Researcher: The target is the pyrin domain of human Pyrin and HIN domain-containing protein 1.

Target sequence: MANNYKKIVLLKGLEVINDYHFRIVKSLLSNDLKLNPKMKEEYDKIQIADLMEEKFPGDAGLGKLIEFFKEIPTLGDLAETLKREKLK

Starting nanobody: EVQLVESGGGLVQPGGSLTLSCAASGFTISIHLTAWYRQAPGKKRELVAGIDSDGSLHYMDSVKGRFTISRDNAKNSVYLQMNSLRAEDTAVYYCATWLTIGGRLRAVWGQGTLVTVSS

Here is the predicted structure of the unmutated complex.
Amino acid sequence: MANNYKKIVLLKGLEVINDYHFRIVKSLLSNDLKLNPKMKEEYDKIQIADLMEEKFPGDAGLGKLIEFFKEIPTLGDLAETLKREKLK
Amino acid sequence: EVQLVESGGGLVQPGGSLTLSCAASGFTISIHLTAWYRQAPGKKRELVAGIDSDGSLHYMDSVKGRFTISRDNAKNSVYLQMNSLRAEDTAVYYCATWLTIGGRLRAVWGQGTLVTVSS
Repeated sequence: MANNYKKIVLLKGLEVINDYHFRIVKSLLSNDLKLNPKMKEEYDKIQIADLMEEKFPGDAGLGKLIEFFKEIPTLGDLAETLKREKLK
Repeated sequence: EVQLVESGGGLVQPGGSLTLSCAASGFTISIHLTAWYRQAPGKKRELVAGIDSDGSLHYMDSVKGRFTISRDNAKNSVYLQMNSLRAEDTAVYYCATWLTIGGRLRAVWGQGTLVTVSS
């Protein structure tokens, strides 16, 4: 089974959202990724994608991102795009 | 049952101030991310400010220095102090908190409170 979820998470998820949506996403991921306030301020989209790959097995990180985007205003269409990518 | 109720909106002149309140019931607001959003006529809902459980604060650039988000844990409430108000700040303001309910993330929204900045 090829698990290429990190590229989807990074290139079709995190890179698509603006900086303040990204701060919300980091806040929502804080418990799962064990982010302290300094990490939330300083970690970029690549570093977060790396942590998600480390902490979430298989496609679970992509599933988390879909869940979050569904609940953040204006990101619902992006959540649907990610759902289609996950099903491939 | 979980609920957020916004209050404090109204009509104010440019340069004026308002304080918005977001009161939570059915859950402890301080252990969750809480944010203020606003929606102006003909526009999409946009993030204004946020306060995380650890006290980290976030502001959109256009309100930075004019708006202050805060939390009062004893009153289970989050506030938005709006100073130096401008016509472009006119919108319905909503508070939101993200909770895990039944193992899934859910946004809980208030009903909104209208802020009108007009001379």

Modeller: These structures and binding effects are model predictions, so experiments might show something different.

Researcher: What does D52->E do in the binder's CDR2?

Modeller: Predicted affinity is essentially unchanged, so D52 stays. Either acid hydrogen-bonds to target S27 and forms a salt bridge with target K40. Elsewhere, binder L33 and R45 lose their packing against target S27 and P73, respectively.

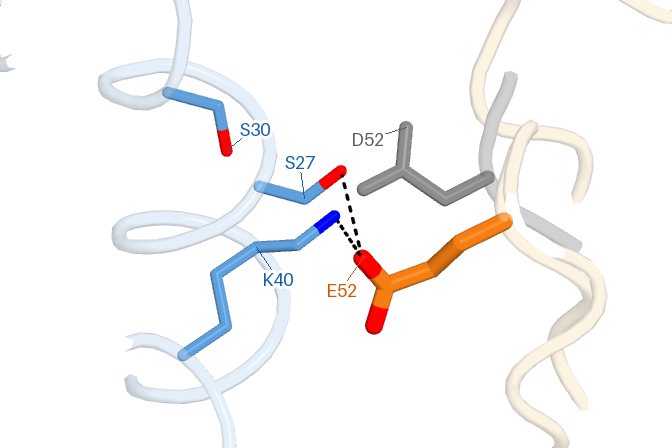
D52->E, with the old side chain gray, the new one orange and target S27, S30 and K40 blue. Each close-up shows one of several predicted models, with close polar atoms joined by dashes; the discussion ignores those that don't recur across predictions.

Researcher: And H58->I, also in CDR2?

Modeller: Computed binding goes up, making this the working design. Histidine hydrogen-bonds to target R23 and rests against it. Isoleucine gives up the bond but packs against both R23 and I24, suggesting that this helical patch favors a nonpolar partner.

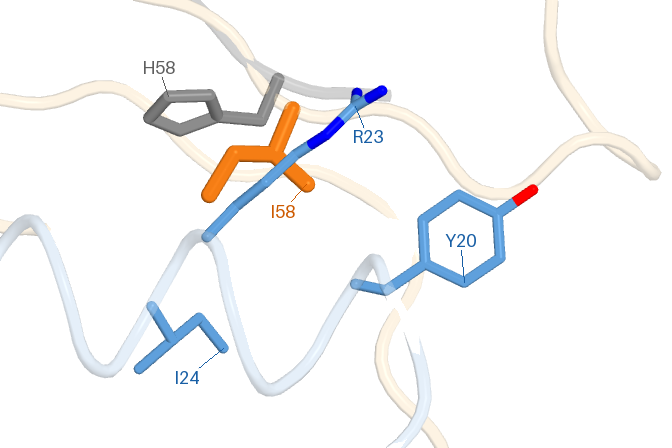
H58->I beside target Y20, R23 and I24.

Researcher: What about R106->K in CDR3?

Modeller: It performs about equally in silico and is set aside. Arginine only grazes target E71, whereas lysine forms a salt bridge with it, apparently for little net gain.

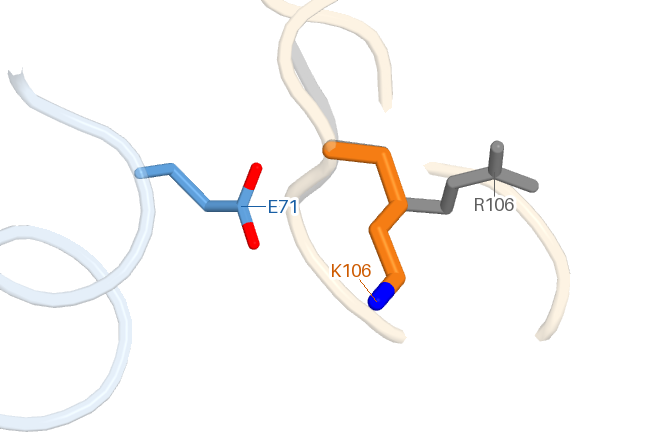
R106->K with target E71.

Researcher: How does W98->D in CDR3 fare?

Modeller: Predicted affinity decreases sharply. Tryptophan packs against target L28 and hydrogen-bonds to the backbone of E71. With aspartate, the binder docks differently, placing D98 against target M1, A2 and Y5, near the like charge of target D59. A small acid probably cannot replace the ring's hydrophobic packing.

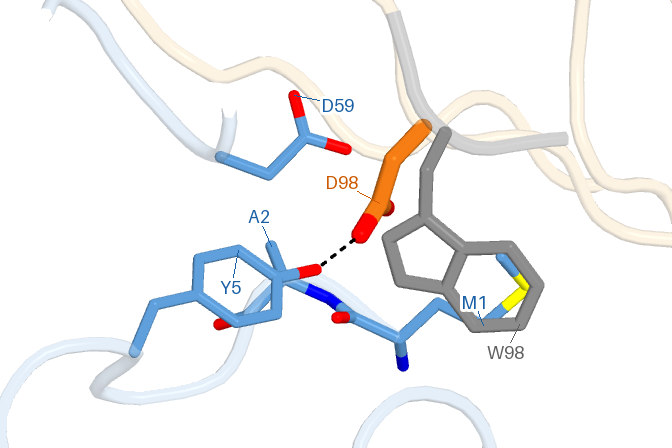
W98->D near target M1, A2, Y5 and D59, with the old binder overlaid on the new pose.

Researcher: What happens with D52->S + I58->Q + R106->Q?

Modeller: Computed binding goes down steeply. Serine keeps the hydrogen bond to target S27 but loses the K40 salt bridge. Binder Q58 touches target R23 without reaching I24, and position 106 remains peripheral. Lost charge pairing and nonpolar packing could both contribute, but this trial cannot separate them.

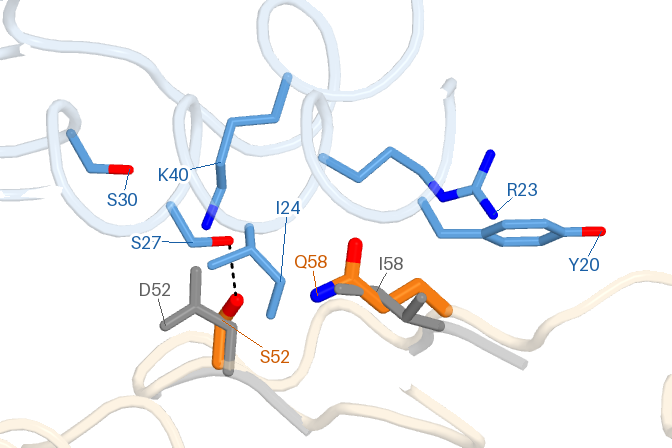
D52->S + I58->Q with target Y20, R23, I24, S27, S30 and K40.

Researcher: And D52->E + Y59->F + L105->F, spanning CDR2 and CDR3?

Modeller: Predicted affinity is slightly higher, and all three enter the working design. Glutamate now pairs with target R23 as well as K40, while either ring at 59 only skims target Y20. At 105, phenylalanine retains packing against target L28, E67 and F68 and adds E71, but loses the backbone hydrogen bond to E67. Binder I58 also loses target I24. No single substitution can take the credit from this trial alone.

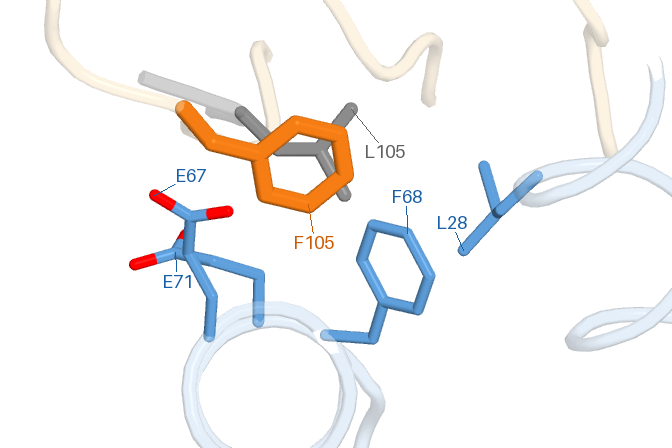
L105->F beside target L28, E67, F68 and E71.

Researcher: What does W98->H do?

Modeller: It is predicted to impair binding, so tryptophan stays. Histidine still meets target L28 but loses the hydrogen bond to the E71 backbone. That loss or the smaller ring may be responsible, despite new packing between binder L47 and target Y20.

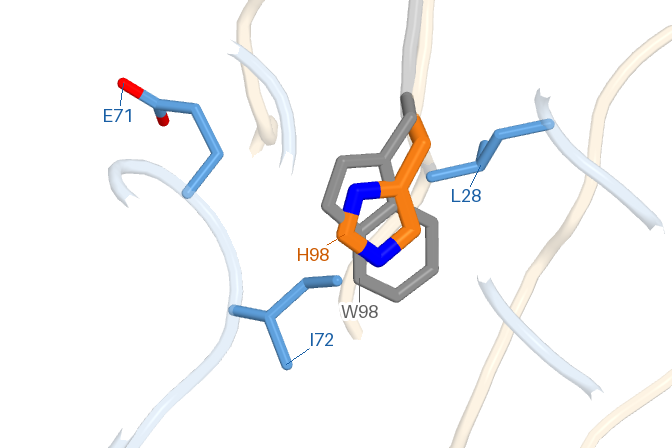
W98->H with target L28, E71 and I72.

Researcher: How about L33->N + D54->W + S56->K, across CDR1 and CDR2?

Modeller: This variant greatly underperforms in silico and has no reliable binding geometry, so its contacts cannot be read. In the working design, L33 lies against target I24 and S27, D54 touches target P37 and pairs with K40, and S56 sits at the edge of target R23, P37 and K40. Removing a hydrophobic side chain and an acid while adding positive charge near K40 could all hurt.

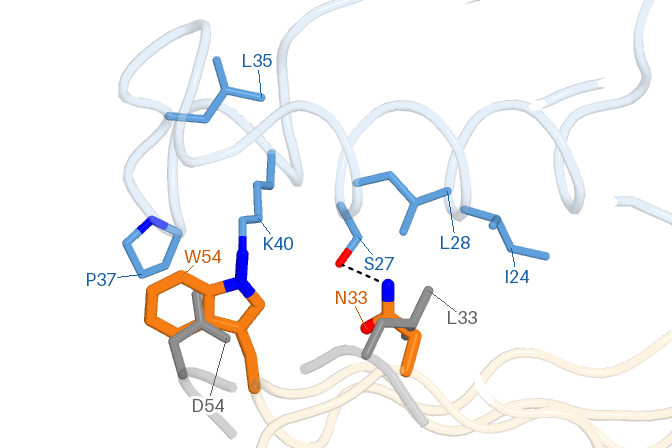
L33->N + D54->W with target I24, S27, L28, L35, P37 and K40.

Researcher: And L33->Y + E52->L + I58->Y?

Modeller: Predicted affinity is far lower, and again the binder's placement is uncertain. Leucine cannot make glutamate's salt bridges to target R23 and K40, and two tyrosines might crowd the helix carrying R23, I24 and S27. Both explanations are inferences from the old contacts.

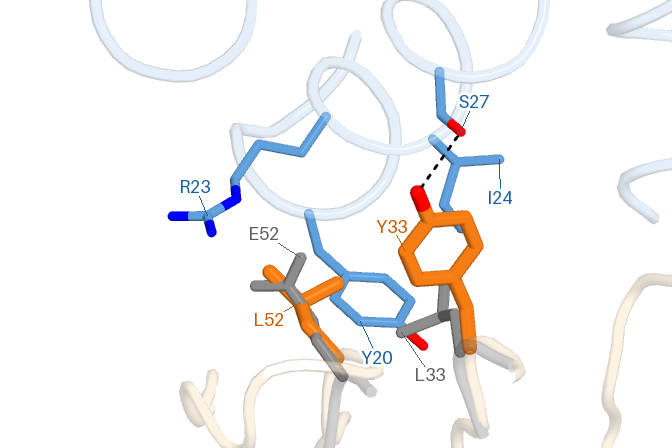
L33->Y + E52->L near target Y20, R23, I24 and S27, with the old binder overlaid on the new pose.

Researcher: What does E52->D do by itself?

Modeller: Computed binding holds about level, so the working design keeps E52. Aspartate loses the bridge to target R23 but retains S27 and K40. Meanwhile, binder I58 regains target I24, and binder L47 and D61 meet target Y20, which may compensate.

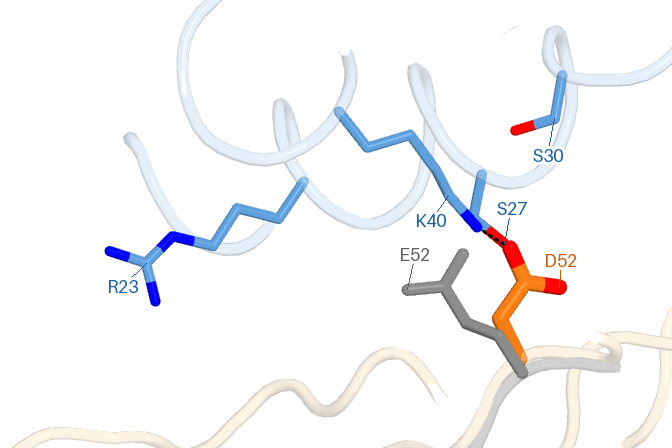
E52->D beside target R23, S27, S30 and K40.

Researcher: And F105->L alone?

Modeller: Predicted affinity decreases, so phenylalanine stays. Leucine restores the backbone hydrogen bond to target E67 but stops packing against E71. Binder R106 gains a salt bridge to target E71, while binder R45 loses target P73. The broader ring seems useful in this background.

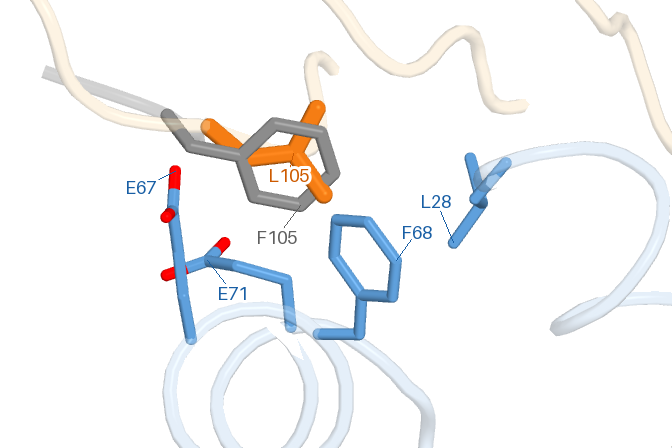
F105->L with target L28, E67, F68 and E71.

Researcher: What comes of W98->Y?

Modeller: It is predicted to improve binding slightly and joins the working design. Tyrosine keeps the contact with target L28 and exchanges the hydrogen bond to E71's backbone for packing against that residue. Given the histidine and aspartate results, a large aromatic ring probably matters more than that bond.

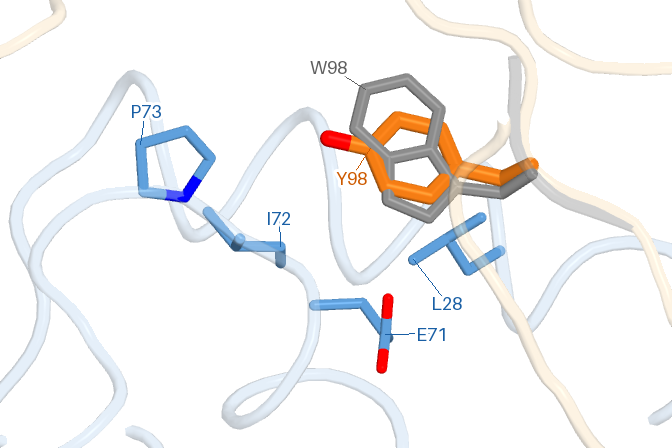
W98->Y beside target L28, E71, I72 and P73.

Researcher: How does F105->L fare with Y98 in place?

Modeller: Predicted affinity hardly moves, and F105 is retained. Leucine again trades packing against target E71 for the backbone bond to E67. This time binder Y98 hydrogen-bonds to the target E71 backbone and binder D61 meets target Y20, though binder R104 approaches the like charge of target K70. Phenylalanine's advantage thus appears to depend on the residue at 98.

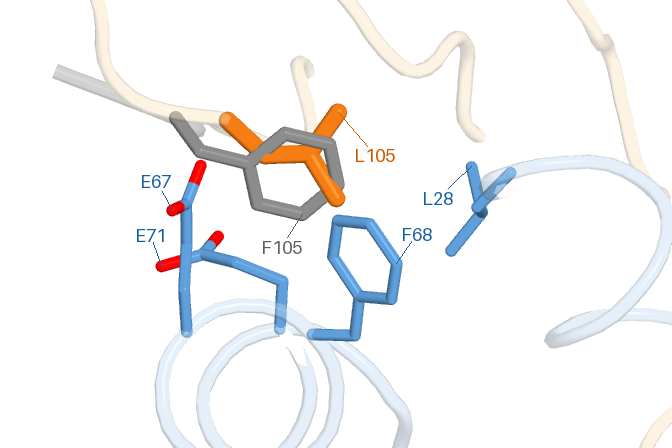
F105->L among target L28, E67, F68 and E71.

Researcher: What about E52->D + F59->Y + R106->K?

Modeller: The combination slightly outperforms in silico and becomes the working design. Aspartate keeps its bonds to target S27 and K40 but drops R23, while binder Y59 and K106 make only marginal contact. Binder S56 gains a hydrogen bond to target K40, and binder I58 recovers target I24. These neighbors may help, but the gain cannot be assigned to one substitution.

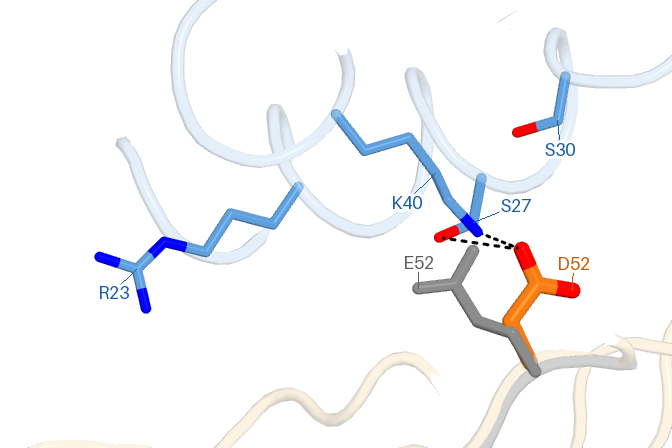
E52->D with target R23, S27, S30 and K40.

Researcher: And D52->E + F105->V + A107->R?

Modeller: Computed binding goes down a long way. Glutamate regains target R23, but valine no longer reaches target L28. In CDR3, arginine keeps alanine's backbone hydrogen bond to target E71 and adds further contact there, while binder G103 bonds to target K64. However, binder L33 loses target S27 and L28, and binder R45 loses target P73. Poorer packing around L28 plausibly outweighs the polar gains.

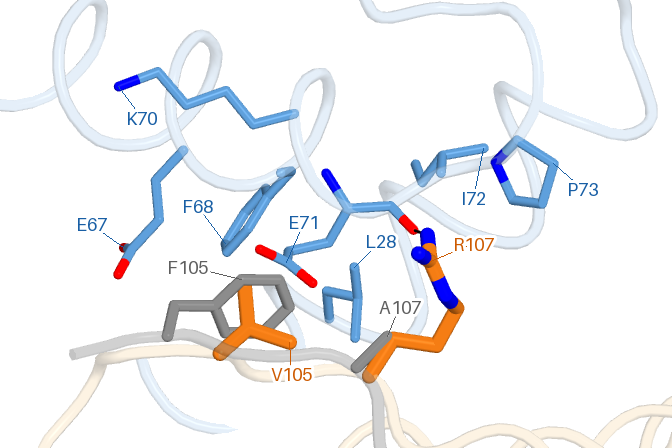
F105->V + A107->R beside target L28, E67, F68, K70, E71, I72 and P73.

Researcher: What happens with I58->D + F105->H + A107->N?

Modeller: Predicted affinity is much lower, with no trustworthy arrangement of the complex. Previously, I58 covered target R23 and I24, F105 covered the target patch around L28 and F68, and A107 bonded through its backbone to target E71. Making all three more polar probably undermines hydrophobic packing, though their separate effects are unknown.

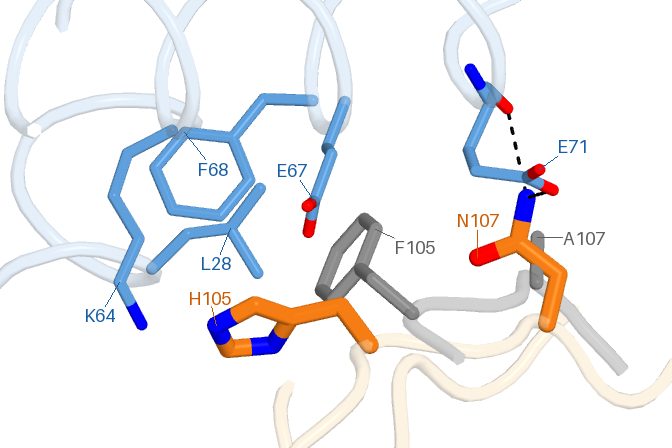
F105->H + A107->N with target L28, K64, E67, F68 and E71.

Researcher: Which design is best overall?

Modeller: The one carrying H58->I + W98->Y + L105->F + R106->K. Its predicted affinity is far higher than the starting design's, and its interface is modelled with confidence.

Final sequence: EVQLVESGGGLVQPGGSLTLSCAASGFTISIHLTAWYRQAPGKKRELVAGIDSDGSLIYMDSVKGRFTISRDNAKNSVYLQMNSLRAEDTAVYYCATYLTIGGRFKAVWGQGTLVTVSS

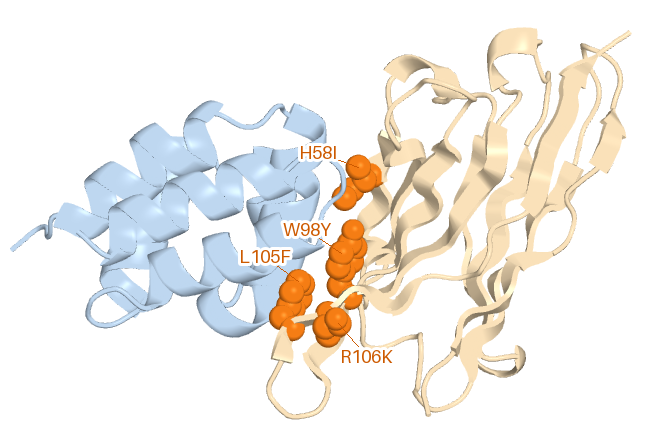
The final complex, with the target pale blue, the binder pale orange and side chains that differ from the start as orange spheres.

Researcher: What does this target want from a binder?

Modeller: The predictions favor hydrophobic cover over target I24, L28 and F68, supplied by binder L33, I58, a large aromatic at 98 and phenylalanine at 105. Tyrosine is slightly preferred to tryptophan at 98, and with it leucine serves about as well at 105.

They also favor acids facing target K40: aspartate or glutamate at binder 52, alongside D54, although D54, like L33, is never varied alone. Binder 59 and 106 tolerate conservative swaps. The binder's framework completes the modelled interface, with L47, M60 and D61 at target Y20, and Y37, R45 and W109 at target P73.

The predictions argue against aspartate or histidine at 98, and against combinations that remove an acid near target K40 or put small or polar side chains at the hydrophobic positions. Extra hydrogen bonds and salt bridges do not reliably raise computed binding.